An arginine on an exposed loop, with an aspartate on one side and a second arginine on the other, marked the middle of the site. The target was a ribosome-associated protein from the Terrabacteria group, possibly just one domain of it, and the binder was a nanobody. All structures and outcomes here were computational predictions, and none was measured experimentally.

The target sequence was: MQRVVIQTSYITLGQFLKKIGVAQTGGEVKHLLSDQQVKVDRIVEDRRGRKLYPGANVEIRNTGSWIIVTEEE

The starting nanobody, numbered sequentially rather than by an antibody scheme, was: EVQLVESGGGLVQPGGSLRLSCAASGRTDNVYRTGWYRQAPGKGRELVAGISRSGTITGYADSVKGRFTISRDNAKNTLYLQMNSLRPEDTAVYYCAFDIPDDDDGDGSADQYWGQGTLVTVSS

Folding the sequences together gives this model.
């Protein structure tokens, strides 16, 4: 499980996918989400605007898993 | 507004069982997924289990698979967590969370709402 540090109170799922380099464009984000490849906290999530707070767990099929953290965690 | 109240926590021996309840009130018709989380002393909050609105899709943390069962009763706006074969490491404050769209502009935005927590202590 990889840690992703954010400097804001949250990051959206779409922003997260671009941040980790799994998607480069909004179209790629849309494809990943509509293809049910992404789980947030163990449940498939297709809302690119879903807010991810520290402690959120993101899994991407055949790619990996991440936890959202702040520097102080 | 959504208000969440957890109940069912308490002191239980290793190997015992507890059933947690989360009663929701207010604007609950937009809830599309819910879950249980826990926070042990000195640790961050972690996922325990999540369940879709229909109840047909569930997800569990690896540490609780086979021991815990999440369920919901949409008619009562109540989320449950059946905890069996409890271990000392399950000791934590347990929180329920409801995921609700927070606008209707079509961008897919959604946020989480949390209860106050219920303490579960597993100890001899």
């Amino acid at each position: 499980m990889q840690r992703v540090v954010i400097q804001t109170s949250y990051i959206t799922l779409g922003q997260f996918l671009k941040k980790i380099g799994v998607a480069q464009t909004g179209g790629e984000v849309k494809h990943l989400l509509s293809d049910q490849q992404v789980k947030v906290d163990r449940i498939v999530e297709d809302r690119r605007g879903r807010k991810l707070y520290p402690g959120a767990n993101v899994e991407i099929r055949n790619t990996g898993s991440w936890i959202i953290v702040t520097e102080e965690e | 507004e959504v208000q969440l109240v957890e109940s069912g926590g308490g002191l239980v021996q290793p190997g015992g069982s507890l059933r947690l309840s989360c009663a929701a009130s207010g604007r609950t018709d937009n809830v599309y997924r819910t879950g249980w989380y826990r926070q042990a002393p000195g640790k961050g909050r972690e996922l325990v289990a999540g369940i879709s609105r229909s109840g047909t899709i569930t997800g569990y943390a690896d540490s609780v698979k086979g021991r815990f069962t999440i369920s919901r009763d949409n008619a009562k706006n109540t989320l449950y967590l059946q905890m069996n074969s409890l271990r000392p490491e399950d000791t934590a404050v347990y929180y329920c969370a409801f995921d609700i769209p927070d606008d209707d502009d079509g961008d897919g935005s959604a946020d989480q709402y949390w209860g106050q927590g219920t303490l579960v202590t597993v100890s001899s």

That arginine was the target's R47. The binder's CDR1 lay against the stretch leading up to it, its framework met the target's D41 and R42, and its acidic CDR3 faced the target's R50 and K51. Each candidate was compared with the parent sequence, the best design so far, and all changes were in the binder.

The first candidate changed G to N at position 50, D to Y at 107 and G to Q at 108, and ranked lower. The backbone of binder G108 had hydrogen-bonded to target R47, while the other two only grazed the target. No reliable pose emerged, leaving the cause open.

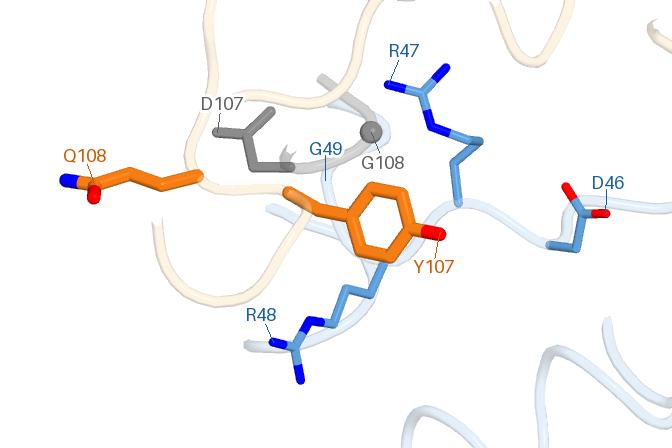
D to Y at 107 and G to Q at 108 near target D46 to G49, with old side chains gray, new ones orange and target residues blue. Dashes in these pictures mark polar contacts in a single prediction; the discussion ignores those that don't recur across predictions.

D to I at position 102 with S to T at 109 came out behind in the prediction. Binder D102 had formed a salt bridge with target K51, which isoleucine cannot do. That loss was a plausible cause, though the candidate could not be placed confidently.

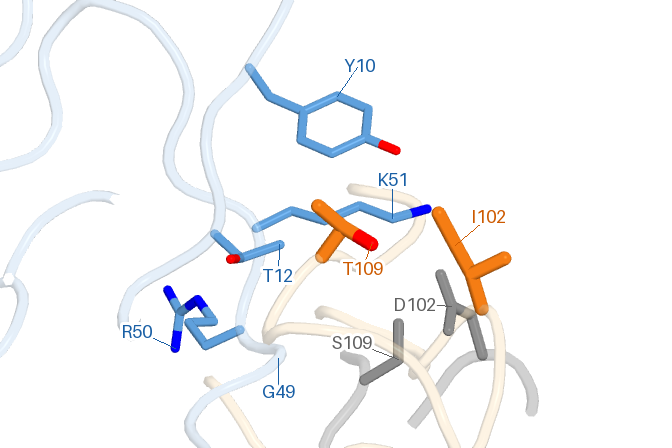
S to T at 109 and D to I at 102, overlaid on the parent's pose near target G49, R50 and K51.

With T to S at position 34, I to T at 57 and A to S at 110, predicted binding was weaker. Only binder A110 had made a firm contact, a backbone hydrogen bond with target K51. Serine could in principle keep it, and the uncertain pose offered no explanation.

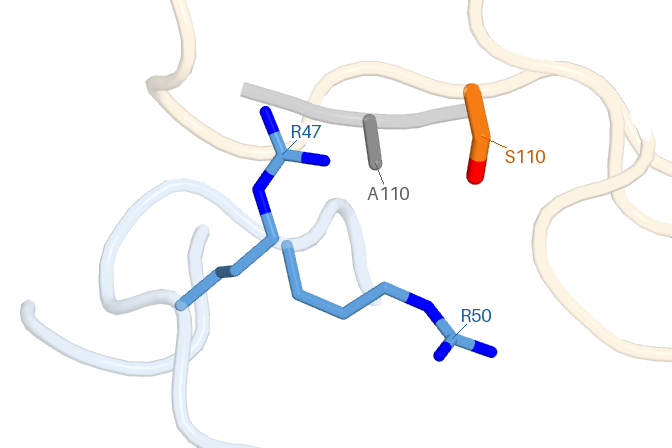
A to S at 110, with target R47 and R50.

Changing Y to K at position 32, R to V at 33 and D to Q at 111 made binding less likely, by the model. Binder Y32 had hydrogen-bonded to target E45 and R50. Binder R33 had paired with target E45 and bonded to the backbone of V40, D41 and I43, while binder D111 had paired with target K51. Removing so much polar chemistry probably mattered, although no dependable pose showed how.

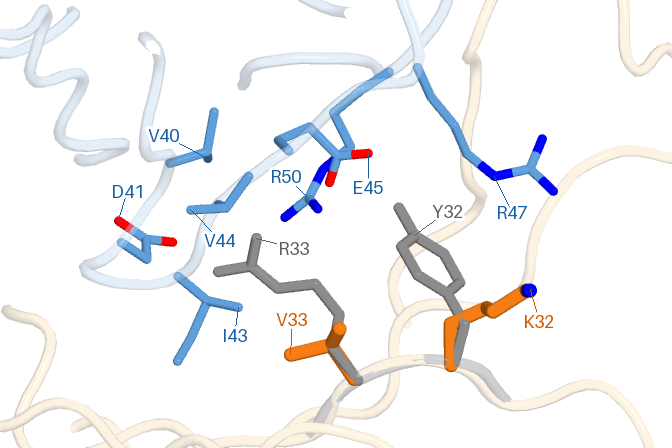
R to V at 33 and Y to K at 32, overlaid on the parent's pose near target V40, I43, E45 and R50.

R to Y at position 33, G to I at 50 and D to Q at 102 ranked lower, with no settled pose. The binder gave up the charges that had paired with target E45 and K51, and either loss might have contributed.

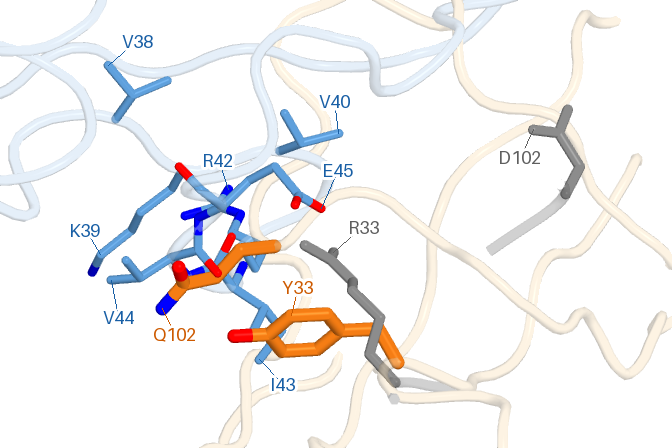
R to Y at 33 and D to Q at 102, overlaid on the parent's pose with target V40, I43 and E45.

Predicted binding weakened with T to L at position 58, G to E at 59 and G to W at 108. Binder G59 had brushed target R42 and I43, and binder G108 had bonded to target R47. Replacing two glycines may have restricted the backbone, but the pose was too uncertain to tell.

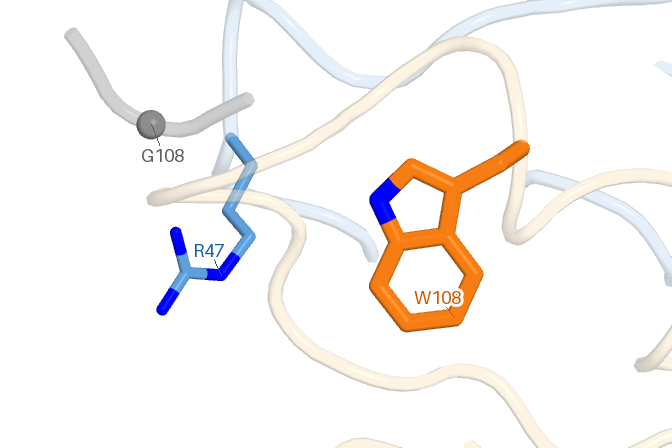
G to W at 108, overlaid on the parent's pose beside target R47.

Y to F at position 32 and D to E at 102 came out behind in the model. Phenylalanine lacks the hydroxyl that probably linked binder Y32 to target E45 and R50, and glutamate holds its charge one carbon farther out. Without a trustworthy pose, neither could be singled out.

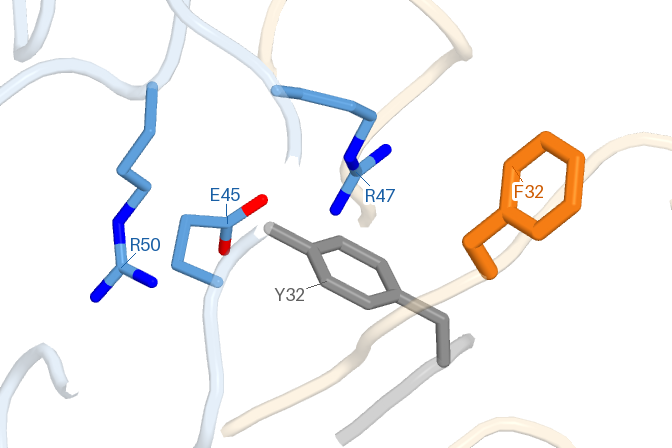
Y to F at 32, with target E45, R47 and R50.

With S to T at position 52, D to S at 105 and D to N at 107, the modelled interface improved, and this became the parent sequence. Binder T52 now grazed target I43, binder N107 brushed target R48, and position 105 still had no steady contact. These faint contacts did not explain the gain, though shedding two charges may have eased repulsion within the acidic CDR3.

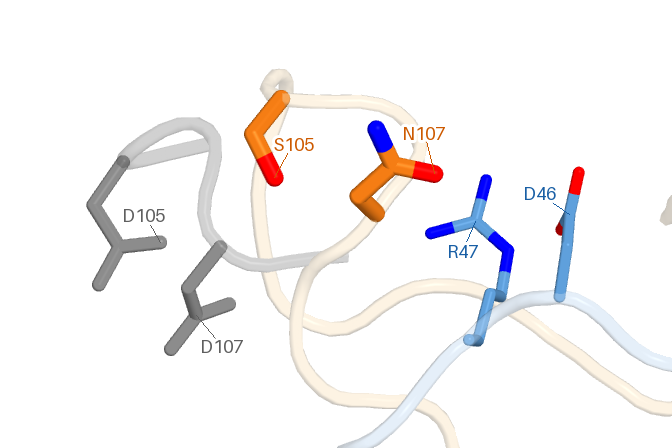
D to N at 107 and D to S at 105 near target D46 and R47, with the old binder overlaid on the new pose.

I to K at position 57, D to E at 99 and Q to M at 112 ranked higher and were carried forward. Binder D99 had paired with target R50 alone, whereas the longer E99 reached both R47 and R50, despite nearing the like-charged E45. Binder K57 and T52 now packed against target I43, a reminder that lysine has a long hydrocarbon stem, while binder M112 lightly touched target R50 and Y53. Binder Y32 lost target E45, and binder R33 traded its backbone partner D41 for V44. The extra salt bridge and packing plausibly outweighed the losses.

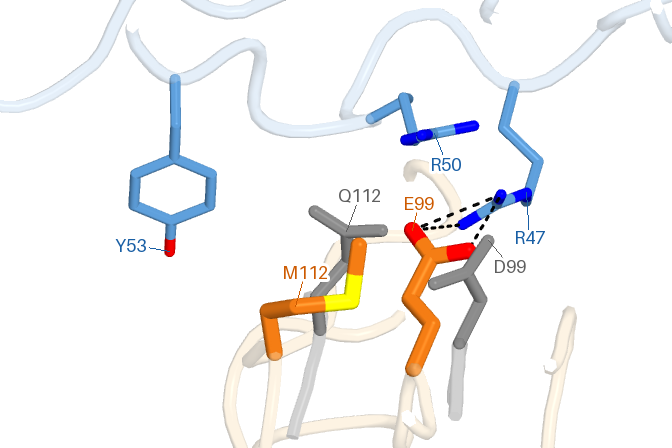
D to E at 99 and Q to M at 112, with target R47, R50 and Y53.

N to T at position 107 with A to G at 110 gave stronger predicted binding and became the parent sequence. Binder N107 had by then settled against target R48 and formed a backbone bond with G49. Threonine kept both but dropped a hydrogen bond to R48. Binder G110 only skimmed target K51, and binder E99 stopped packing on target R50, so the contacts left the gain unexplained.

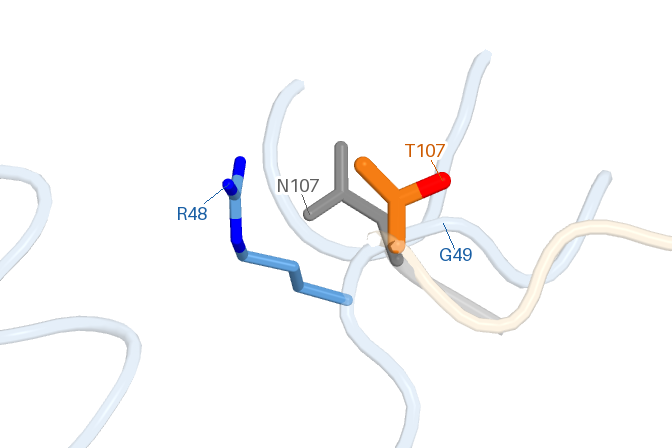
N to T at 107, with target R48 and G49.

T to W at position 58 and S to Y at 109 ranked far lower, without a credible pose. Binder T58 had just touched target R42 and I43, and binder S109 had skirted target G49 and K51. There may have been too little room for an aromatic ring at one or both positions.

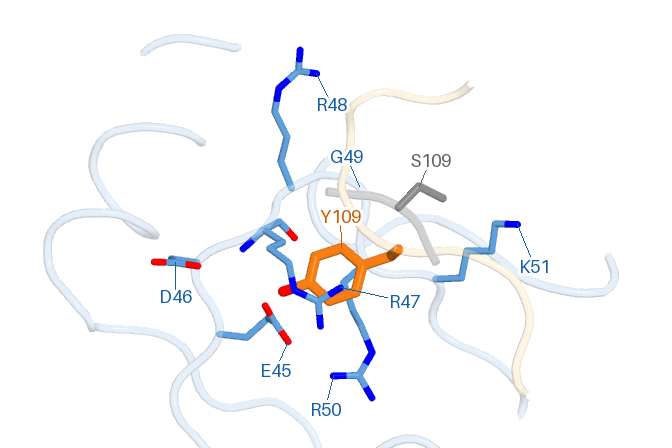
S to Y at 109, overlaid on the parent's pose along target E45 to K51.

I to M at position 51 and G to R at 108 came out ahead in the prediction, and both were kept. Binder R108 retained glycine's backbone bond to target R47, packed against that residue despite their like charges, and added a salt bridge and a hydrogen bond to target D46. Binder S109 also settled onto target G49. Position 51 only grazed target I43 before and after, so the arginine seemed the likelier contributor, though it was never tested alone.

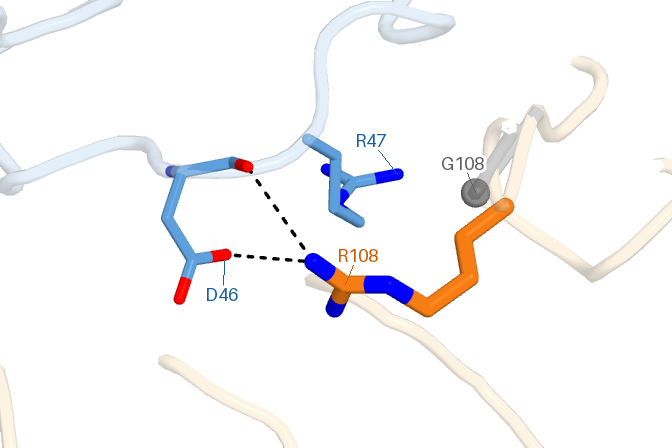
G to R at 108, with target D46 and R47.

The modelled interface deteriorated sharply with Y to W at position 32 and D to E at 102. Binder W32 still packed on target R47, and binder E102 still paired with target K51. However, binder R33 lost its bonds to the backbone of target V40 and I43, along with its packing on I43. The larger ring may have displaced its neighbour.

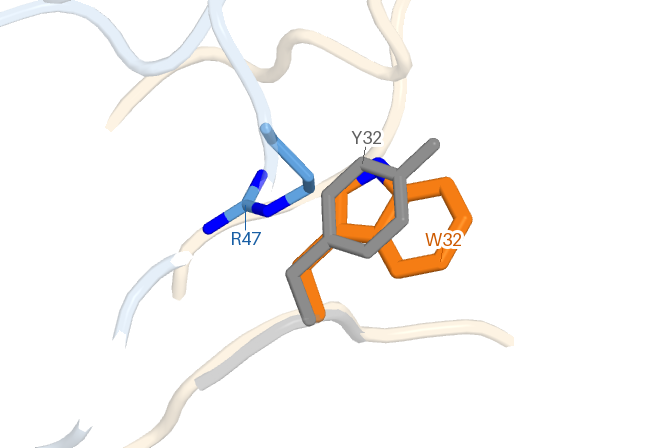
Y to W at 32, beside target R47.

R to A at position 33, D to K at 102 and T to I at 107 made binding far less likely, by the model. Alanine removed the side chain that had held target V40, I43, V44 and E45, and lysine put a positive charge where the binder had met target K51. Either could have explained the lack of a stable predicted pose.

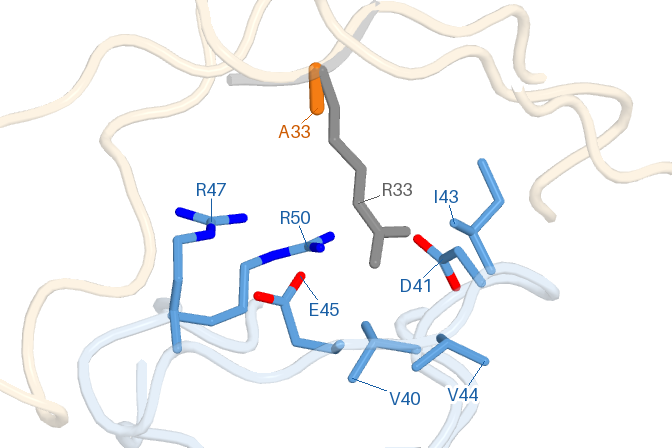
R to A at 33, overlaid on the parent's pose near target V40, I43, V44 and E45.

With M to V at position 51, T to M at 58 and R to K at 108, predicted binding was much weaker. The first two positions had scarcely touched the target. Lysine kept the charge but lacked the flat, multiply hydrogen-bonding group that binder R108 had offered target D46 and R47. That explanation stayed tentative, since the pose was unresolved.

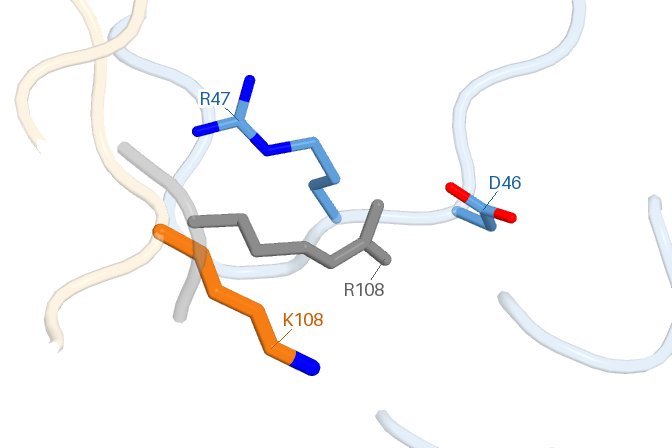
R to K at 108, with target D46 and R47.

D to S at position 29 and T to S at 56 ranked about level, and the parent sequence stayed. Neither position had steady target contact before or after. Binder R33 again lost its bonds to target V40 and I43, suggesting that those bonds alone did not explain the steep drop with W32 and E102.

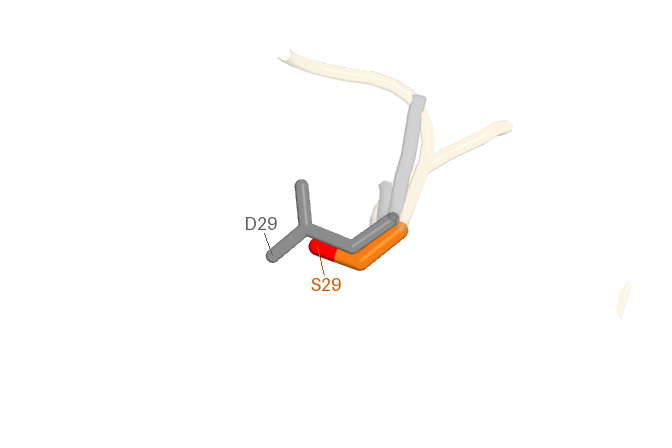
D to S at 29, with no target residue close enough to draw.

K to I at position 57, T to Y at 58 and D to W at 102 came out far behind in the prediction. The changes replaced a binder lysine that had packed on target I43, added bulk beside it and removed a salt bridge partner for target K51. No convincing pose separated these effects.

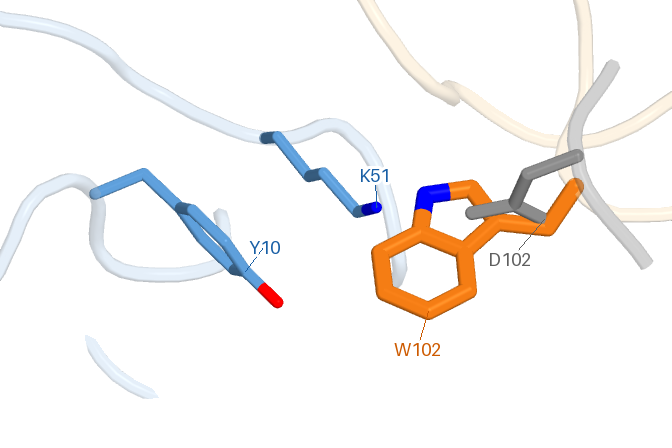
D to W at 102, overlaid on the parent's pose with target Y10 and K51.

The best design overall was the candidate that introduced M51 and R108: EVQLVESGGGLVQPGGSLRLSCAASGRTDNVYRTGWYRQAPGKGRELVAGMTRSGTKTGYADSVKGRFTISRDNAKNTLYLQMNSLRPEDTAVYYCAFEIPDDDSGTRSGDMYWGQGTLVTVSS

It also carried T52, K57, E99, S105, T107, G110 and M112. It ranked far above the start, although its predicted interface was only moderately confident.

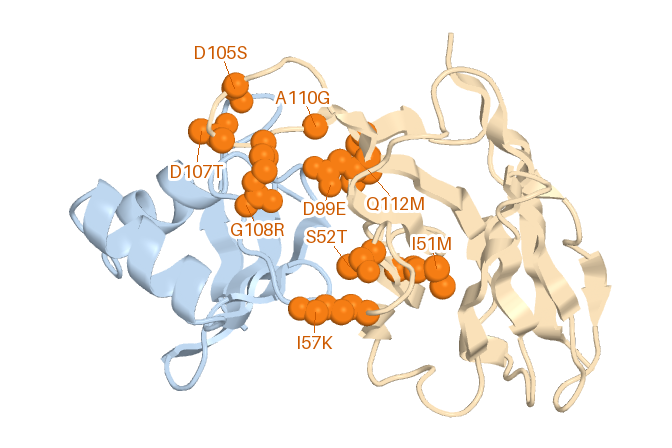
The final complex, with the target pale blue, the binder pale orange and side chains differing from the start as orange spheres.

The predictions favored a binder that matched this loop's charges locally. Acidic binder residues met the target's bases: E99 for R47 and R50, D102 and D111 for K51, and framework D62 for R42. Binder arginines met its acids, R33 for E45 and R108 for D46, and both also bonded to the target's backbone. Packing came from binder Y32 on target R47, T52 and K57 on I43, L47 on D41 and R42, T107 on R48 and M112 on Y53.

The predictions disfavored every candidate that replaced binder Y32, R33 or D102, enlarged T58, or put Q, W or K at 108. Those changes always came with others, so they marked risks to avoid rather than proven individual causes.